The starting design is a 71-residue minibinder that lays two helices and their connecting loop against a helical surface of a bacterial DUF2281 domain-containing protein.

Target: MPDTEEVLRKIFHQLPETQQQTLLDYAEFLSQRYATEAVPVAEYPLDISRPQEESVVKAVRRLSKKYPMLDSKKLFEKTSSFMMRNLIHGEESASLIDEMEVFFEEHYQAYRSERSKD

Starting binder: MKKSKSKSEELRELYRKFREAMDEFYEFYKELGLDDDPEVKRELMKMDERFYKYMKENFGDDEEFEKFLKQ

Predicted complex (target, then binder):
């Protein structure tokens, strides 16, 4: 009996990184809409590598996927600020993405600290 | 002729870049099923307001800025 999860994993591995992200986005959409129970949130950041070139908005999408335990809605004000710094103030994407990675990691550590109190 | 981009050209380019980025943000939240979420809508409106304020401060009185205001 083929394991559907294993088949999906193999397909995912064969996809280019852009299509891997698209598949993940769609899976999250389906989960939000059709999950019958609360979906377990990963305890640790997912293994999603940073591409050599990406826009600030694409980095927001990637980091949101990498840290699914963090609430994307609560982080929106800060992540939109990064986008505005790039678009309006001309700050370099790579430098802003470096800052964003630190920002997400710091919030992850705060998340871990809150849960470790339990 | 040494002519930099006009304010009108700069505004059009900036507006296009902003709309493209906003469209990408919207599509991201739509993929998450959150495009109707009140908090997401409010934050998108805040981005529009910040962009509008920046344009007014830097391009106020341009015809392109007035055209943008009619949206």
């Amino acid at each position: 009996m083929p394991d559907t999860e294993e088949v999906l994993r193999k397909i995912f591995h064969q996809l280019p990184e852009t299509q891997q992200q698209t598949l993940l986005d769609y899976a999250e959409f389906l989960s939000q809409r059709y999950a019958t129970e609360a979906v377990p949130v990963a305890e640790y950041p997912l293994d999603i590598s940073r591409p050599q070139e990406e826009s600030v908005v694409k980095a927001v999408r990637r980091l949101s996927k990498k840290y699914p335990m963090l609430d994307s809605k609560k982080l929106f004000e800060k992540t939109s600020s990064f986008m505005m710094r790039n678009l309006i103030h001309g700050e370099e994407s790579a430098s802003l993405i470096d800052e964003m990675e630190v920002f997400f990691e710091e919030h992850y550590q705060a998340y871990r600290s809150e849960r470790s109190k339990d | 002729m040494k002519k930099s981009k006009s304010k009108s050209e700069e505004l059009r380019e900036l507006y296009r870049k902003f709309r493209e980025a906003m469209d990408e943000f919207y599509e991201f939240y739509k993929e998450l099923g959150l495009d109707d979420d009140p908090e997401v809508k409010r934050e998108l409106m805040k981005m529009d307001e910040r962009f509008y304020k920046y344009m007014k401060e830097n391009f106020g009185d341009d015809e392109e800025f007035e055209k943008f205001l009619k949206q």

The binder's F25 sits among the target's V57, V60, F76, S80 and M83, while its second helix runs past the target's F76, M84 and I88. Around the edge, binder acids pair with the target's K58, R61 and K73. All structures and binding changes here are computed, not measured.

Each step mutates the reference, the best design so far. Residues named below with numbers up to 54 are the binder's, and the rest are the target's.

## Step 1

Would E to I at position 43 make the binder better? Probably, yes: predicted binding improves. In the second helix, E43 lies against the target's F76, and I43 touches both F76 and E77. A nonpolar side chain plausibly suits that aromatic ring and acidic neighbor better than a negative charge does. This becomes the reference.

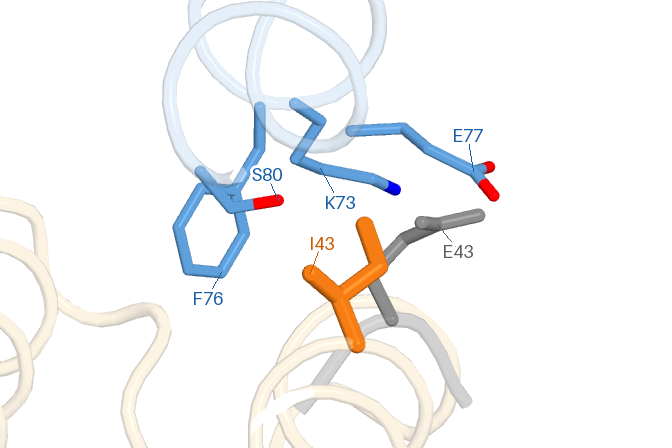
E to I at position 43 near target F76 and E77, with the old side chain gray, the new one orange and target residues blue. Dashes in these pictures mark polar contacts in a single prediction; some don't hold up in repeat predictions, and the text doesn't count them.

## Step 2

Are L to W at position 34, R to P at position 42 and M to Y at position 47 worth making together? Probably not; predicted binding falls sharply. In the reference, L34 grazes the target's K73, R42 pairs with E77, and M47 covers F76, S80, M83 and M84. The variant cannot be placed reliably. Proline may disrupt the helix, or the rings may crowd the interface.

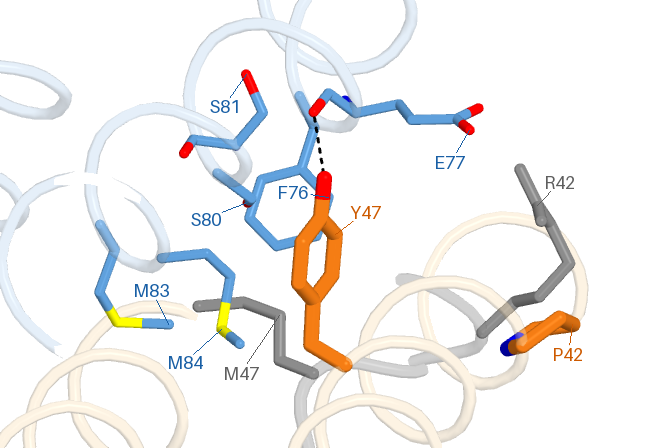
M to Y at position 47 and R to P at position 42, near target F76, E77 and M83.

## Step 3

What happens to affinity with D to Q at position 37? Predicted affinity falls. In the loop, D37 rests against the target's K73 and forms a salt bridge with it. Neutral Q37 offers only a hydrogen bond, probably a poorer match for lysine's charge.

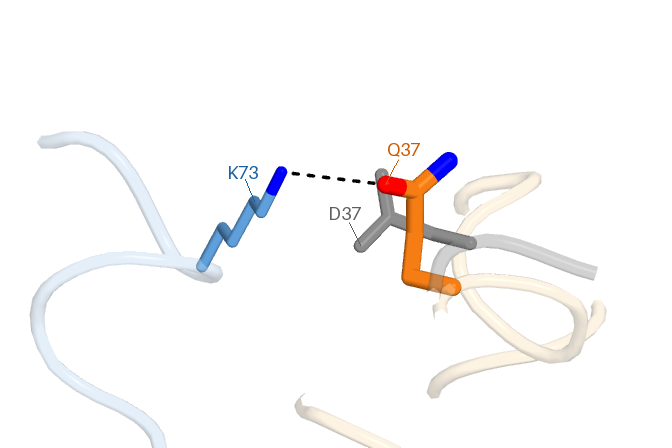
D to Q at position 37, beside target K73.

## Step 4

What is the expected outcome of Y to M at position 54? Probably about the same binding. Both side chains lie against the target's I88, suggesting that nonpolar contact here needs no ring. The reference keeps tyrosine.

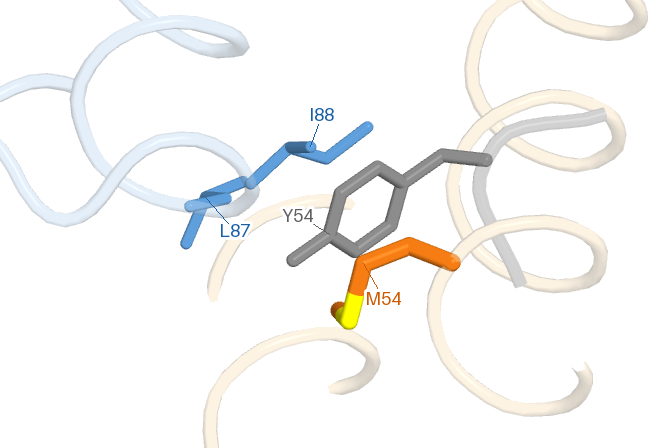
Y to M at position 54, near target L87 and I88.

## Step 5

What do A to I at position 21, L to I at position 44 and Y to E at position 54 do to the interaction? They loosen it greatly in the prediction. The original residues touch the target's M83, F76 and I88, respectively, but no trustworthy arrangement emerges afterward. Extra bulk, altered branching or a charge beside I88 could each contribute.

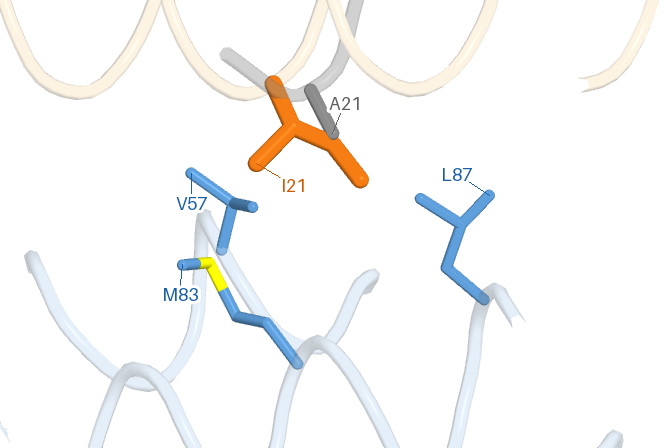
A to I at position 21, near target V57, M83 and L87.

## Step 6

Does binding get worse or better with R to Q at position 42? Most likely neither. The binder's R42 and K46 both lose their salt bridges to the target's E77, while E39 regains one with K73. The lost pairs may matter little, or the new one may compensate. The reference keeps arginine.

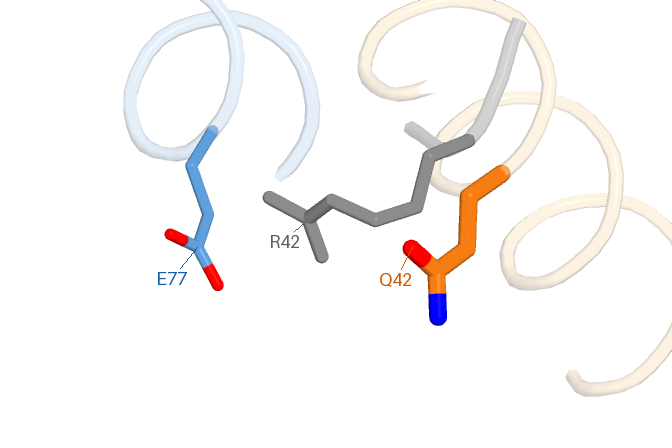
R to Q at position 42, near target E77.

## Step 7

Would L to F at position 14, F to T at position 28 and R to V at position 50 improve the binder? Probably not; it looks far worse in the model. Position 14 moves from the target's L87 to I88, T28 keeps R61 but loses S64, and V50 still touches M84. The binder's Y29 also loses its hydrogen bond to the S72 backbone. No single mutation can be blamed.

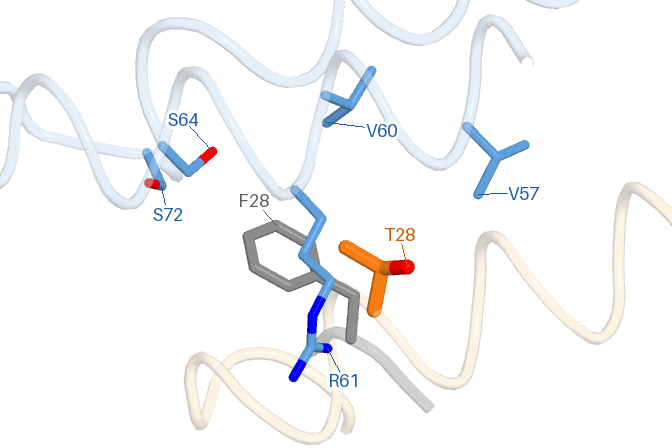
F to T at position 28, near target R61 and S64.

## Step 8

Is D to E at position 37 worth making? Probably not; binding is predicted to fall. E37 preserves the salt bridge to the target's K73 but loses aspartate's close packing. Since glutamine also fares worse, the loop seems to favor a short acid.

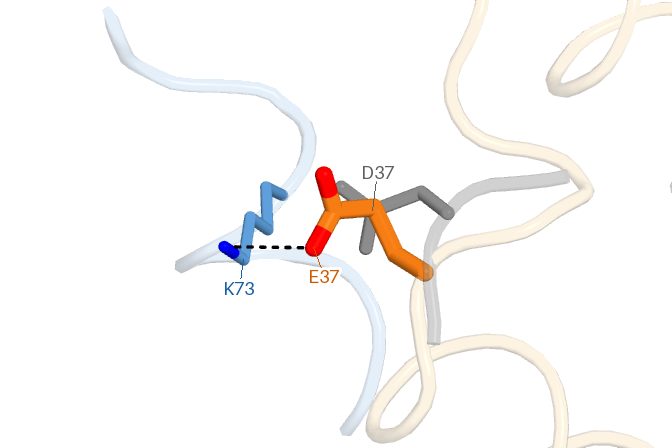
D to E at position 37, beside target K73.

## Step 9

What happens to affinity with L to M at position 44? Predicted affinity rises. Both residues touch the target's F76, so the contacts do not explain the gain, though flexible methionine may fit the ring more snugly. M44 joins I43 in the reference.

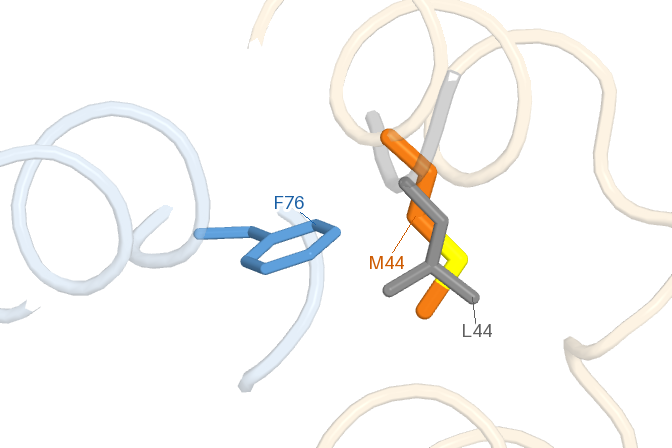
L to M at position 44, beside target F76.

## Step 10

What is the expected outcome of L to V at position 14, F to W at position 28 and M to E at position 47? Probably much weaker binding. Beforehand, L14 brushes the target's L87, F28 meets R61, S64 and S72, and M47 meets F76, S80 and M84. The variant's position is uncertain. Burying a charge at 47 is one plausible, unisolated cause.

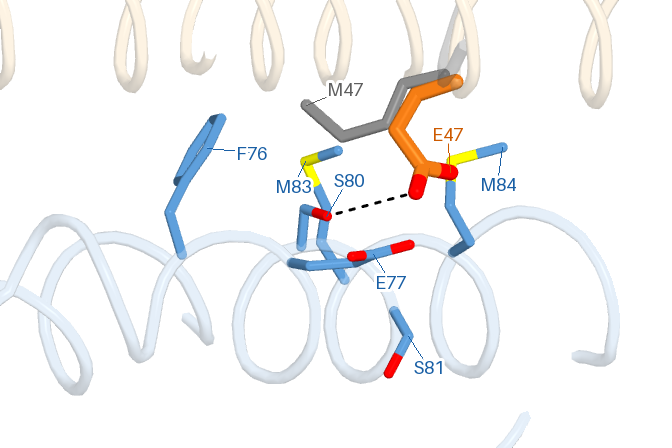
M to E at position 47, near target F76, S80 and M84.

## Step 11

What does K to R at position 46 do to the interaction? It is predicted to loosen it. Either side chain forms a salt bridge with the target's E77, leaving the decline unexplained by the contacts.

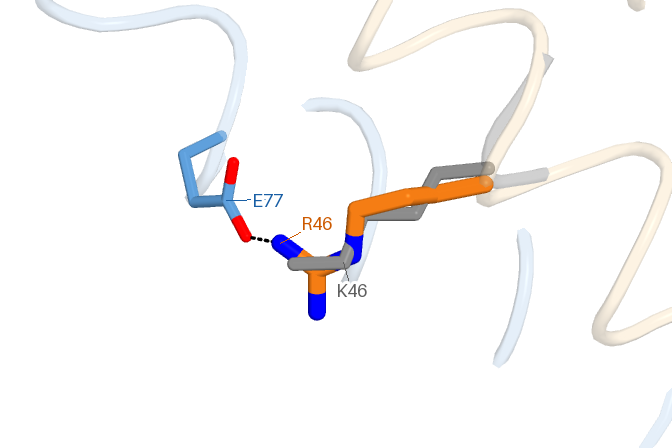
K to R at position 46, beside target E77.

## Step 12

Does binding get worse or better with I to D at position 43? Much worse, most likely. D43 still touches the target's F76 but loses E77, and the binder's Y29 loses its hold on S72. As in step 1, an acid seems ill suited beside an aromatic ring and another acid.

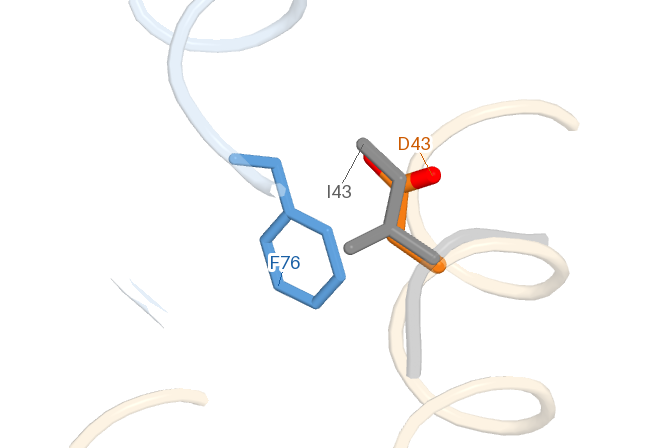
I to D at position 43 near target F76, with the old binder laid onto the new pose.

## Step 13

Would F to Y at position 25, F to I at position 28 and I to L at position 43 make the binder better? Probably not; predicted binding drops steeply. Y25 adds hydrogen bonds to the target's T79 and the S80 backbone, I28 trades S64 and S72 for V60, and L43 keeps F76 and E77. The cause is unclear, but added hydrogen bonds do not guarantee a predicted gain.

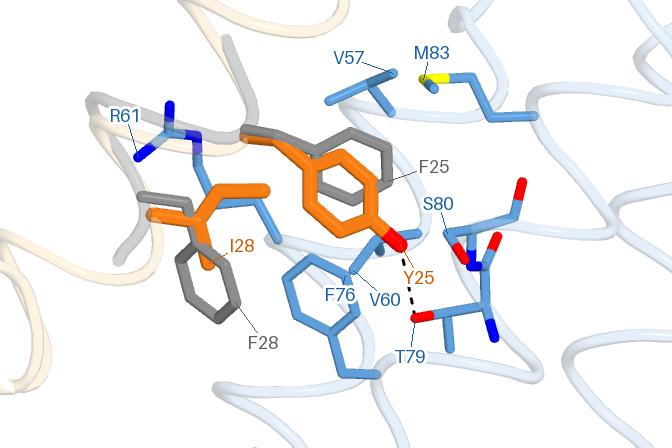
F to Y at position 25 and F to I at position 28, near target V60, R61, T79 and S80.

## Step 14

Is R to L at position 50 worth making? Probably not; a large loss of binding is predicted. R50 lies along the target's M84, whereas L50 only skims M84 and I88. Arginine's long side chain may supply reach that leucine lacks.

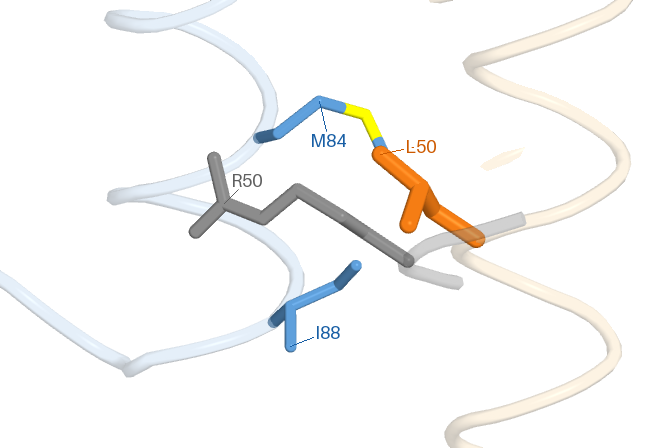
R to L at position 50, near target M84 and I88.

## Step 15

What happens to affinity with E to F at position 24? Predicted affinity falls. In the first helix, E24 touches the target's V57, hydrogen bonds to S55 and pairs with K58. F24 lies against V57, V60 and R61, which apparently cannot make up for losing both polar links.

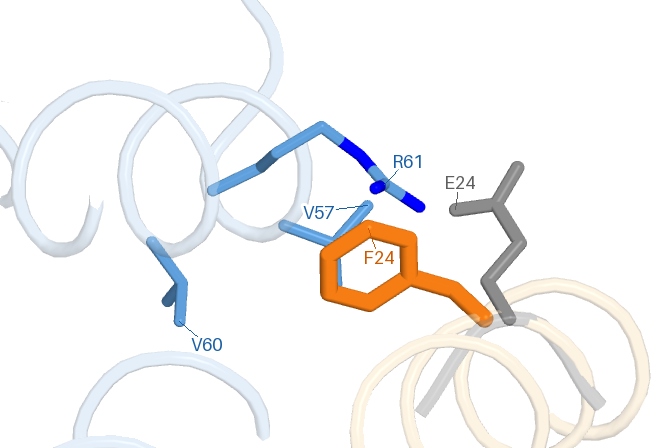
E to F at position 24 near target V57, V60 and R61, with the old binder laid onto the new pose.

## Step 16

What is the expected outcome of F to Y at position 18? Probably diminished binding. Both rings meet the target's M84 and L87, but the binder's F25 loses V57 and its A21 shifts from M83 to L87. The added hydroxyl may sit poorly on this nonpolar patch.

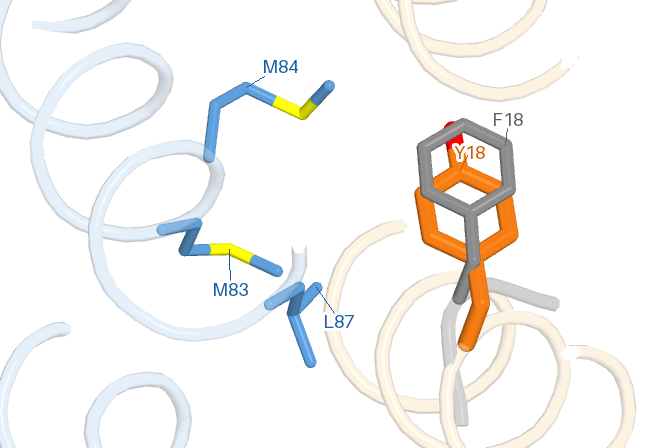
F to Y at position 18, near target M84 and L87.

## Step 17

What do K to L at position 17, E to N at position 24 and F to R at position 25 do to the interaction? They are predicted to weaken it severely, leaving no dependable placement. K17 only grazes the target's L87, but E24 pairs with K58 and F25 fills a largely nonpolar site. Removing the acid and burying an arginine could both be costly.

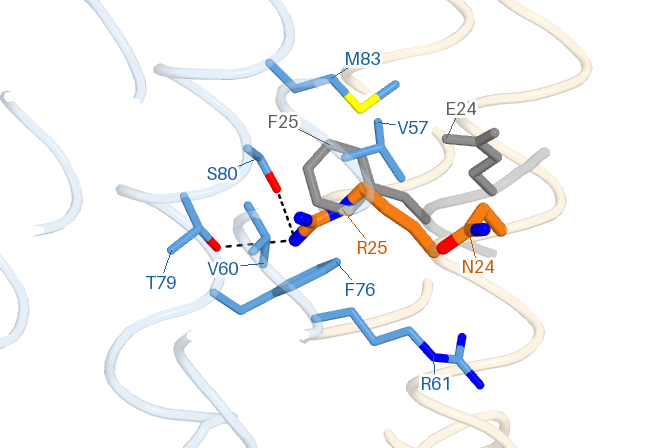
F to R at position 25 and E to N at position 24, near target V57, F76 and M83.

## Step 18

Does binding get worse or better with F to W at position 18? Much worse, most likely. W18 retains the target's M84 and L87, but the binder's A21 loses M83 and its Y29 loses the hydrogen bond to S72. Together with tyrosine's result, this suggests that larger rings disturb the fit.

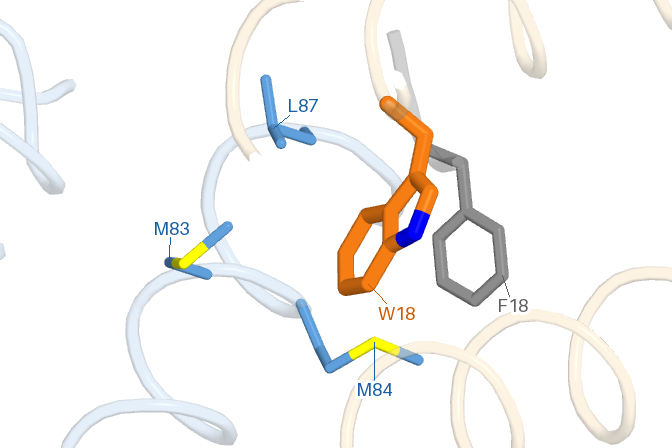
F to W at position 18, near target M84 and L87.

## Step 19

Would E to L at position 10, F to L at position 25 and F to H at position 28 make the binder better? Probably, yes: predicted binding improves. Position 10 has no lasting target contact either way. L25 keeps the target's V57, F76 and M83 but gives up V60 and S80. H28 stays against R61 and hydrogen bonds to S64, while the binder's E24 gains a salt bridge to R61. These polar links may help, although no mutation is tested alone. All three enter the reference.

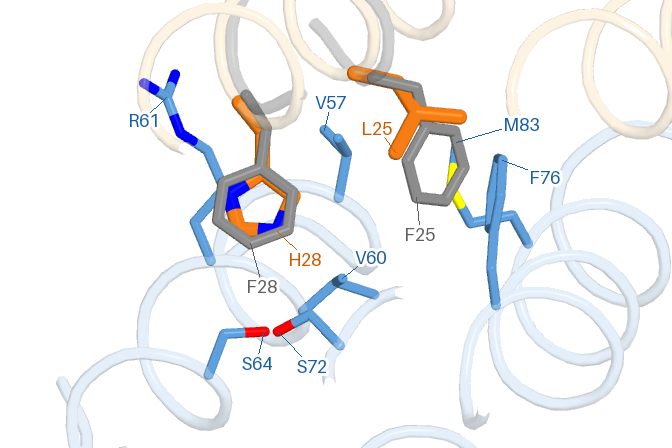
F to L at position 25 and F to H at position 28, near target V57, R61, S64, F76 and M83.

## What this target wants

The best design carries L10, L25, H28, I43 and M44. It has a confidently modelled interface and is predicted to bind far better than the start.

Final binder: MKKSKSKSELLRELYRKFREAMDELYEHYKELGLDDDPEVKRIMMKMDERFYKYMKENFGDDEEFEKFLKQ

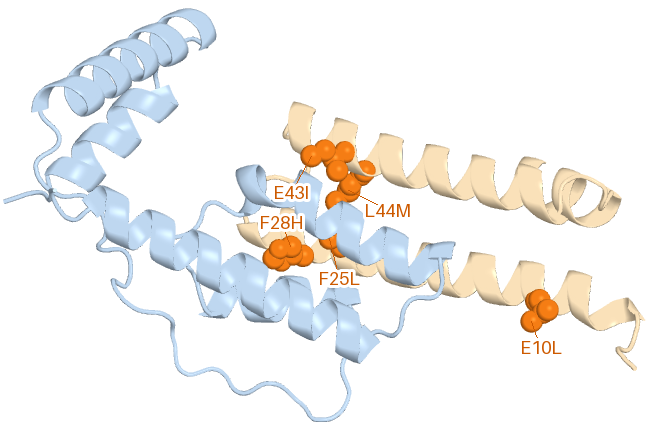
The final complex, with the target pale blue, the binder pale orange and side chains that differ from the start as orange spheres.

The predictions favor nonpolar cover around the target's F76 and M83, supplied by the binder's L25, I43, M44 and M47, with I43 and M44 each supported by a single mutation. Toward the target's M84, L87 and I88, they favor phenylalanine at 18 and arginine's reach at 50, while 54 accepts tyrosine or methionine.

At the polar edge, they favor glutamate at 24 for the target's K58 and R61, aspartate at 37 for K73, and lysine over arginine at 46 for E77. Arginine at 42 appears dispensable. The binder's H28 and Y29 hydrogen bond to the target's S64 and S72, though neither is tested alone.

The predictions argue against an acid at 43, larger rings at 18, leucine at 50, and replacing the acids at 24 and 37. Charges at 25 or 47 and proline at 42 also look risky, but that evidence comes only from combined mutations.